User: A phenylalanine sits in a loop of my target, a DUF2267 domain-containing protein from Chloroflexota, among hydrophobic and basic neighbours. How does my minibinder meet it?

Target: MTQTNATDLTDYYTTIRELGKLRTNKHAERWSEATLHTLALNLDRGTKQKLANALPEVLSAQLKRKFWLLHFRDKSLTCNEFQKITARRAGNTDESFARYPVIATFHGLKSFINDSLNDDVANTLSPELSQMWQDA

Starting binder: QTLAEQRLDEALEVFKRFGYTEEEFNEALLDAEDDGASIEEVERQFSIVSTEARRLYAQGFSNREVLRRLKRYLEAKGFPAEQLEFLDRRIQ

Predicted starting complex, target first:
Amino acid sequence: MTQTNATDLTDYYTTIRELGKLRTNKHAERWSEATLHTLALNLDRGTKQKLANALPEVLSAQLKRKFWLLHFRDKSLTCNEFQKITARRAGNTDESFARYPVIATFHGLKSFINDSLNDDVANTLSPELSQMWQDA
Amino acid sequence: QTLAEQRLDEALEVFKRFGYTEEEFNEALLDAEDDGASIEEVERQFSIVSTEARRLYAQGFSNREVLRRLKRYLEAKGFPAEQLEFLDRRIQ
Repeated sequence: MTQTNATDLTDYYTTIRELGKLRTNKHAERWSEATLHTLALNLDRGTKQKLANALPEVLSAQLKRKFWLLHFRDKSLTCNEFQKITARRAGNTDESFARYPVIATFHGLKSFINDSLNDDVANTLSPELSQMWQDA
Repeated sequence: QTLAEQRLDEALEVFKRFGYTEEEFNEALLDAEDDGASIEEVERQFSIVSTEARRLYAQGFSNREVLRRLKRYLEAKGFPAEQLEFLDRRIQ
């Protein structure tokens, strides 16, 4: 849990590419980053910090937004709103398609966290997103 | 109370007009600190937004029009659309 590594994220991105119906690992990188940026809007501060501390450095940094600081949490995001925001951030306008790489990213993130943190994430998310996280 | 803290208190009144609660505003400040920002950098960024919003309010624009004009102003300054998404939620 407290491990910090210069992790080769190839397996993580390959998983996201395959589960997310994406053509390349570069697309998986973009969708993973977009999903992490959007997830930060829905997590409470404590859970966001715990998740950031558990993730490899590259992913942790994407959960934290170091250069533009005007981010207001929106704990009421629906799945459709989450998908819309994430698709826009990934450079894609297809909100419905976004469900695949979003769920794939949630799945991939679970490989870095223990059961307690997994539960914390589920509990901090809106009801719809919590269900999507749990099913991922 | 430092100068940065005074300026953040002034910015709070603008963000309340946007429809944020004091709790939501304070949570955004604490979140930025958790991510490693100094209070001075946070104040600087919030002041960019609040200073222009005050200017627009002084011209008599409604909240909705202030938000729209503020978004255009920030776009013209080169802020990426991702950084302006908080305004999109308030314009609606």

Advisor: That is target F72, and binder F15, Y20, A28 and F46 gather around it. Acidic residues on binder helices 2 and 5 pair with the target's arginines and lysine. All structures and binding effects here are computed predictions, not laboratory measurements.

User: What does E82D do in binder helix 5?

Advisor: It is predicted to be neutral. Glutamate forms a salt bridge with target R89, which the shorter aspartate hardly reaches, so that bridge seems dispensable here. The starting design remains the baseline, the best so far.

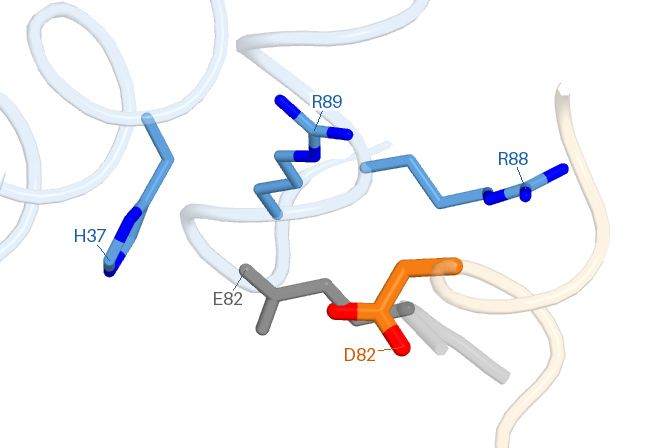
Binder E82D with target H37, R88 and R89, showing the old side chain in gray, the new in orange and target residues in blue. Only one of the repeated predictions is pictured each time, with dashes for its possible hydrogen bonds; the discussion ignores those that don't recur across predictions.

User: And D34T, in helix 2?

Advisor: This swap is expected to hurt. Aspartate pairs with target R45 and rests against Q49, while threonine only grazes them. The missing negative charge probably matters, and D34 stays.

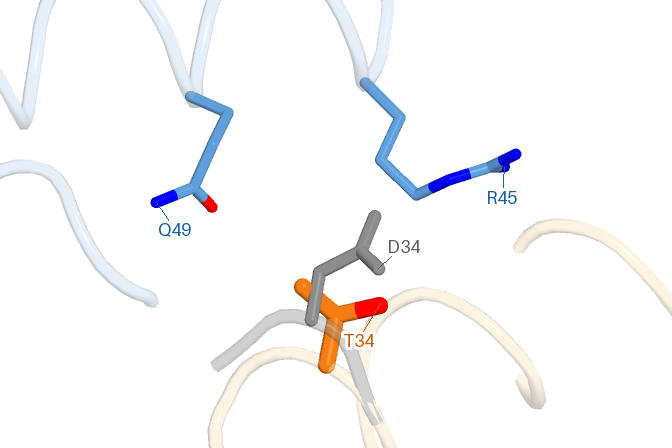
Binder D34T with target R45 and Q49.

User: What about L30Y, on the same helix?

Advisor: Predicted affinity increases sharply. Both side chains lie against target R45, but an aromatic ring may offer arginine a broader face and a cation–π interaction. Binder D31 also gains contact with target R65. L30Y enters the baseline.

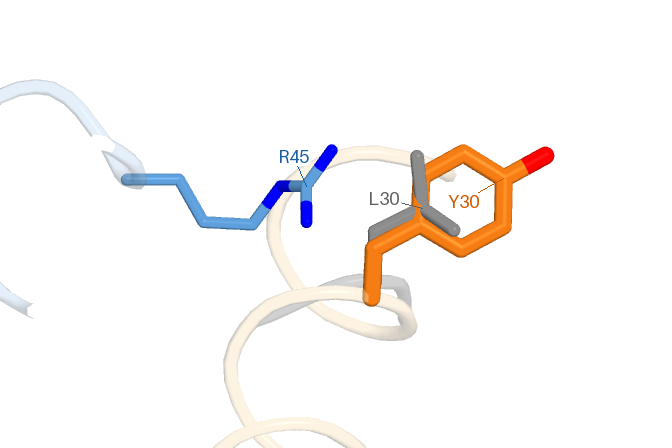
Binder L30Y beside target R45.

User: How does D31E fare next door?

Advisor: It scores far below the baseline. Aspartate touches target R45 and bridges to K48 and R65; glutamate keeps both bridges and adds R73. However, hydrogen bonds elsewhere to target Q49, F67 and W68 disappear, suggesting that the extra length disturbs the surrounding fit.

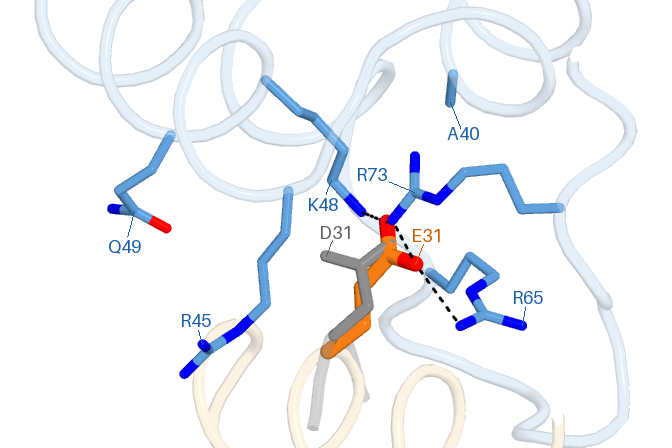
Binder D31E among target R45, K48, R65 and R73.

User: What happens with F86L, in helix 5?

Advisor: The variant is predicted to be strongly deleterious. Phenylalanine nestles against target L70 and F72, whereas leucine meets L41 in a shifted pose, and binder contacts with target L69 are lost. The large ring probably helps seat the binder on the loop.

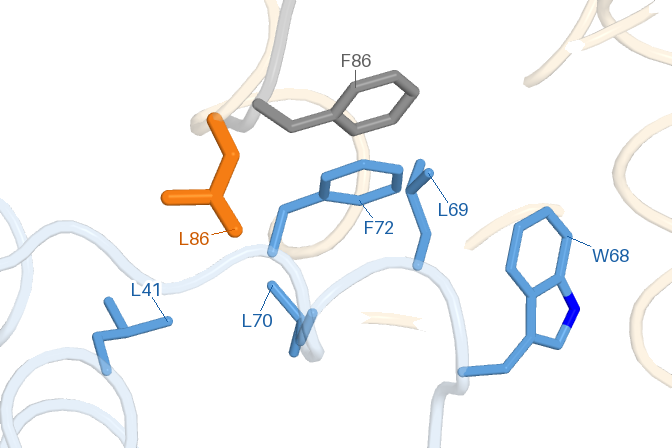
Binder F86L with target L41, L69, L70 and F72.

User: And Y20D, in the loop after helix 1?

Advisor: Predicted affinity decreases steeply. Tyrosine leans on target F72, which aspartate scarcely contacts. A small charged group is presumably a poor replacement for a ring beside this hydrophobic residue. Binder D31 also loses its bridge to target R65.

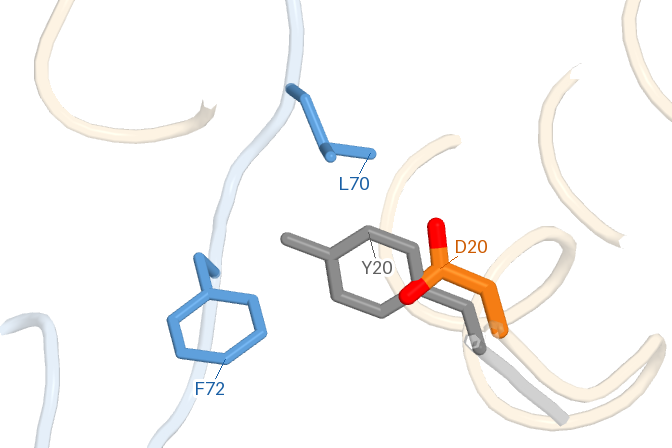
Binder Y20D near target L70 and F72.

User: What does F79Y do, in the loop before helix 5?

Advisor: It is expected to help. Either ring sits against target W68, so the local contact does not explain the gain. A subtle resettling may: binder F15 now reaches target L70, and binder A81 and E82 reach target R88, although a hydrogen bond to target Q49 goes. The baseline now carries L30Y+F79Y.

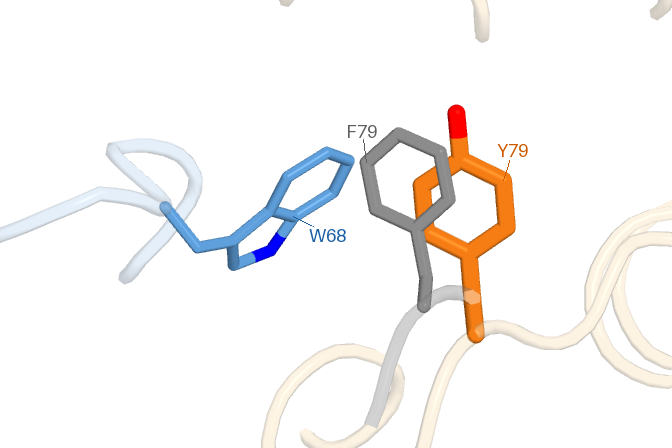
Binder F79Y beside target W68.

User: How about V49L, in helix 3?

Advisor: This variant scores far below the new baseline. Valine contacts target L70; leucine instead meets L69, which binder A32 no longer touches. Both side chains are hydrophobic, so size or shape is the likely problem.

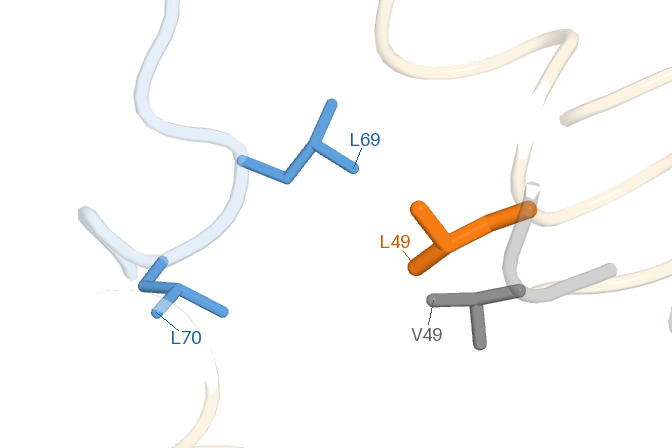
Binder V49L with target L69 and L70.

User: And E85Q, in helix 5?

Advisor: Predicted affinity decreases. Glutamine preserves the contact with target I85 but gives up glutamate's salt bridges to R88 and R89. Because the two side chains are similar in size, this points to charge.

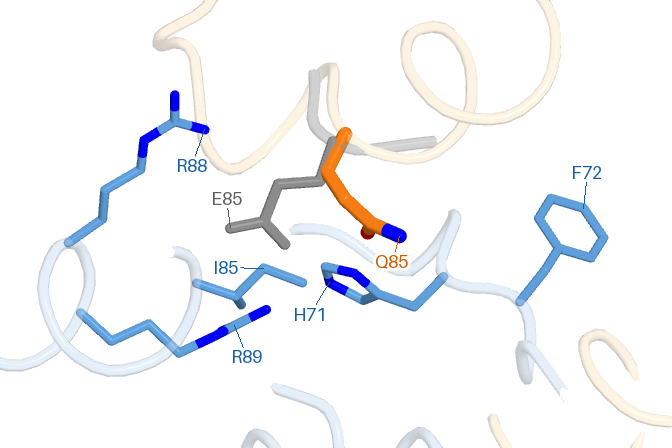
Binder E85Q with target I85, R88 and R89.

User: What comes of A81Y, a turn away?

Advisor: It is expected to hurt badly. Tyrosine touches target R88, as alanine does, but binder E82 loses its contact with that arginine and binder E85 loses its bridge to it. The ring may crowd its neighbours away from their partner.

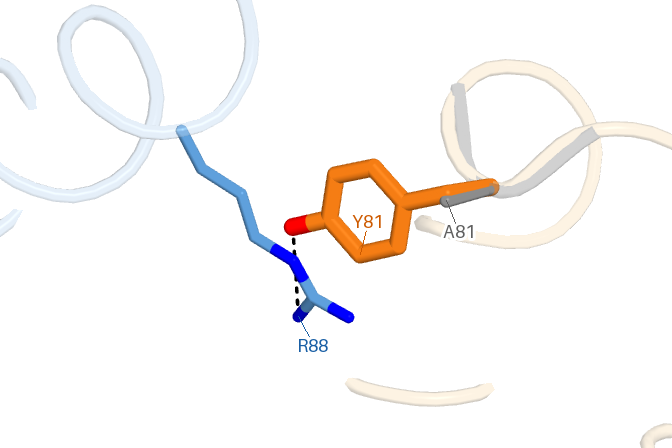
Binder A81Y beside target R88, with the old binder laid onto the new pose.

User: Back in helix 2, what about D31N?

Advisor: The swap is predicted to be highly deleterious. Aspartate lies against target R45 and bridges to K48 and R65, while asparagine merely brushes R45, K48 and H71. A similar shape without the charge appears insufficient in this basic patch.

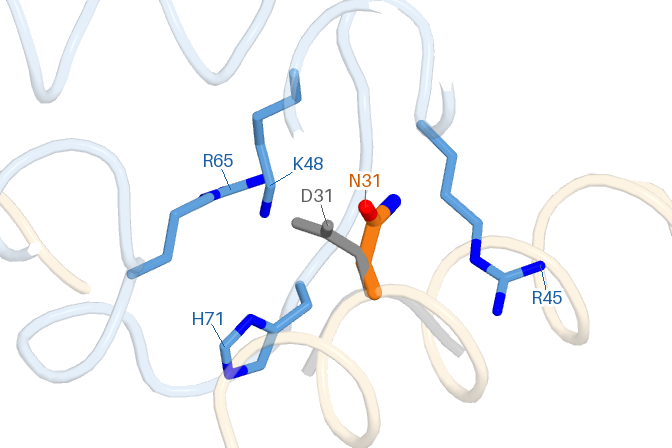
Binder D31N among target R45, K48, R65 and H71.

User: How does E82Q compare, in helix 5?

Advisor: It scores about level with the baseline. Glutamine rests against target R88 just as glutamate does, suggesting that this position needs no charge. The baseline keeps E82.

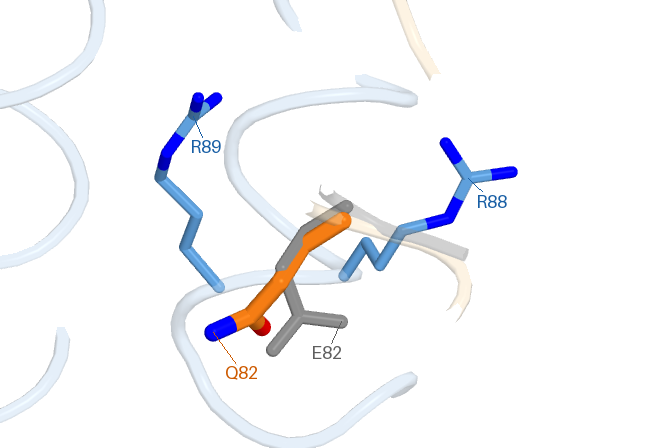
Binder E82Q with target R88 and R89.

User: And E82D on the current baseline?

Advisor: Here predicted affinity decreases greatly. Aspartate trades the contact with target R88 for a salt bridge to R89, while binder A81 leaves target R88 and binder D31 loses packing against target K48. The same swap is neutral in the starting design, so length may matter only once this position leans on R88.

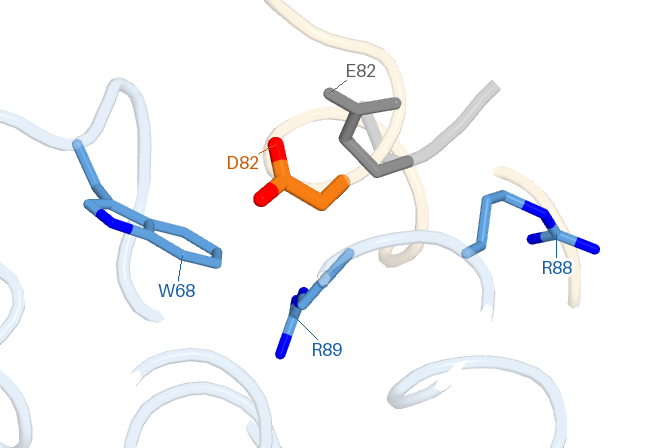
Binder E82D with target W68, R88 and R89.

User: What does R89E do, further along binder helix 5?

Advisor: It is expected to hurt severely. The binder's arginine bridges to target D74 and E81. Glutamate forfeits both pairings and puts a negative charge near D74, where it is probably repelled.

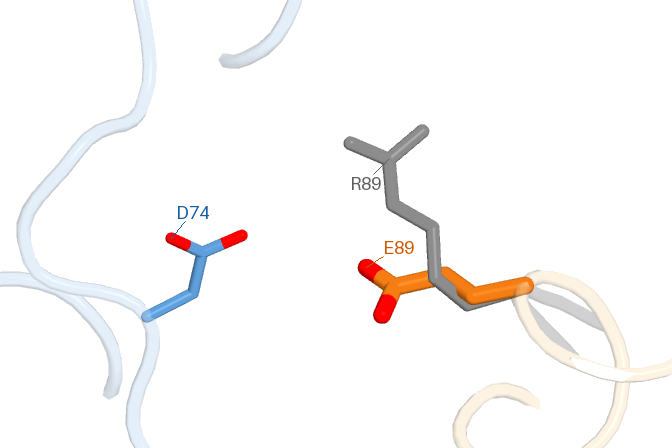
Binder R89E near target D74, with the old binder laid onto the new pose.

User: What about Q45G, in helix 3?

Advisor: That variant scores below the baseline. Glutamine hydrogen-bonds to the backbone of target F67 and L69 and lies along W68 and L69. Glycine only skims L69 and L70. Losing that hold on the loop is a plausible cause, and glycine may also loosen the helix.

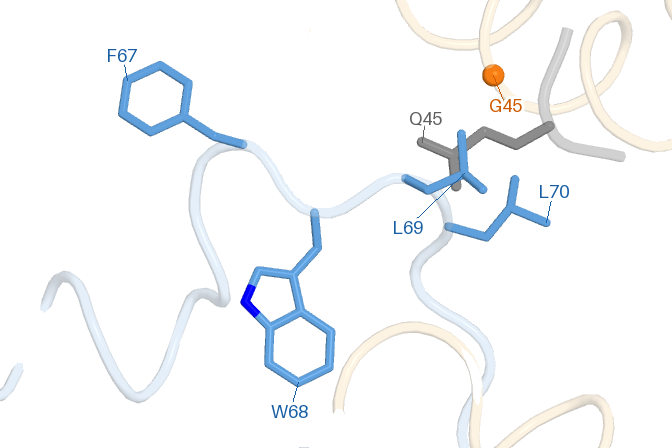
Binder Q45G with target F67, W68, L69 and L70.

User: How does D31E fare with Y79 present?

Advisor: It is predicted to be strongly deleterious here too. Of aspartate's bridges to target K48 and R65, glutamate retains only the first, though it adds a hydrogen bond to the backbone of R45. Binder E82 also parts from target R88. Together with D31N, both D31E variants suggest that this position needs charge and a short reach.

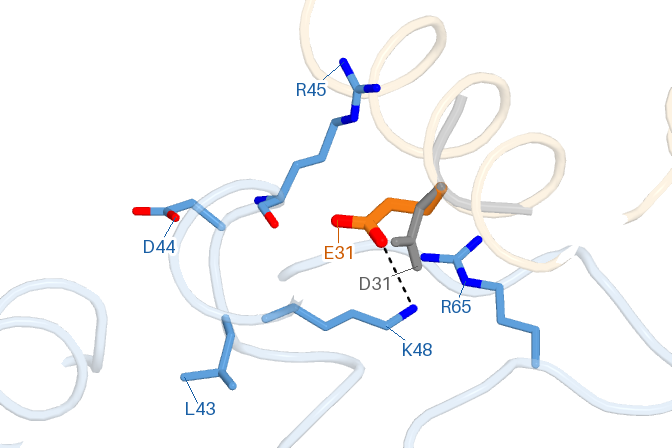
Binder D31E with target R45, K48 and R65.

User: Which design comes out best overall?

Advisor: The one carrying L30Y+F79Y, which scores far above the start and has a confidently predicted interface.

Final binder: QTLAEQRLDEALEVFKRFGYTEEEFNEALYDAEDDGASIEEVERQFSIVSTEARRLYAQGFSNREVLRRLKRYLEAKGYPAEQLEFLDRRIQ

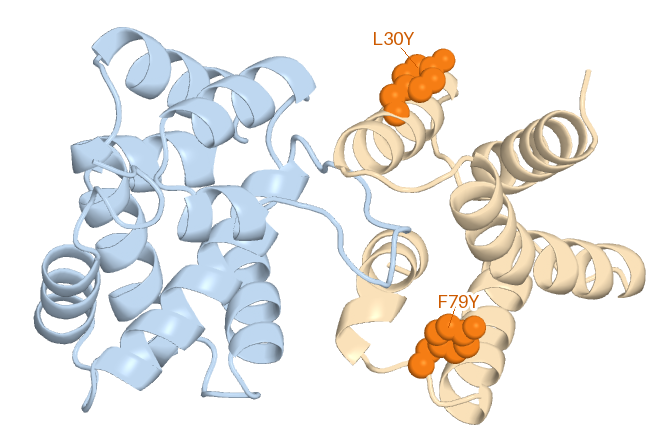
The whole final complex, with the target in pale blue, the binder in pale orange and the L30Y+F79Y side chains as orange spheres.

User: So what does this target want from a binder?

Advisor: The predictions favor a closely fitted hydrophobic surface around the target loop from W68 to F72. Binder F15, Y20, F46 and F86 supply rings around target F72, compact V49 meets target L70, and Q45 hydrogen-bonds to the loop's backbone. Tyrosine is preferred over phenylalanine at binder position 79, against target W68, and over leucine at position 30, against target R45.

Around that core, they favor complementary charges: binder aspartates at 31 and 34 for the patch of target R45, K48 and R65, glutamate at 85 for target R88 and R89, and arginine at 89 for target D74 and E81. Binder position 82 accepts glutamate or glutamine.

They argue against neutralizing binder 31, 34 or 85, reversing the charge at 89, removing the rings at 20 or 86, and stripping the side chain from 45. Size deserves equal care: avoid lengthening 31, adding bulk at 49 or 81, or shortening 82 in the final design. A new salt bridge does not assure higher predicted affinity when other contacts give way.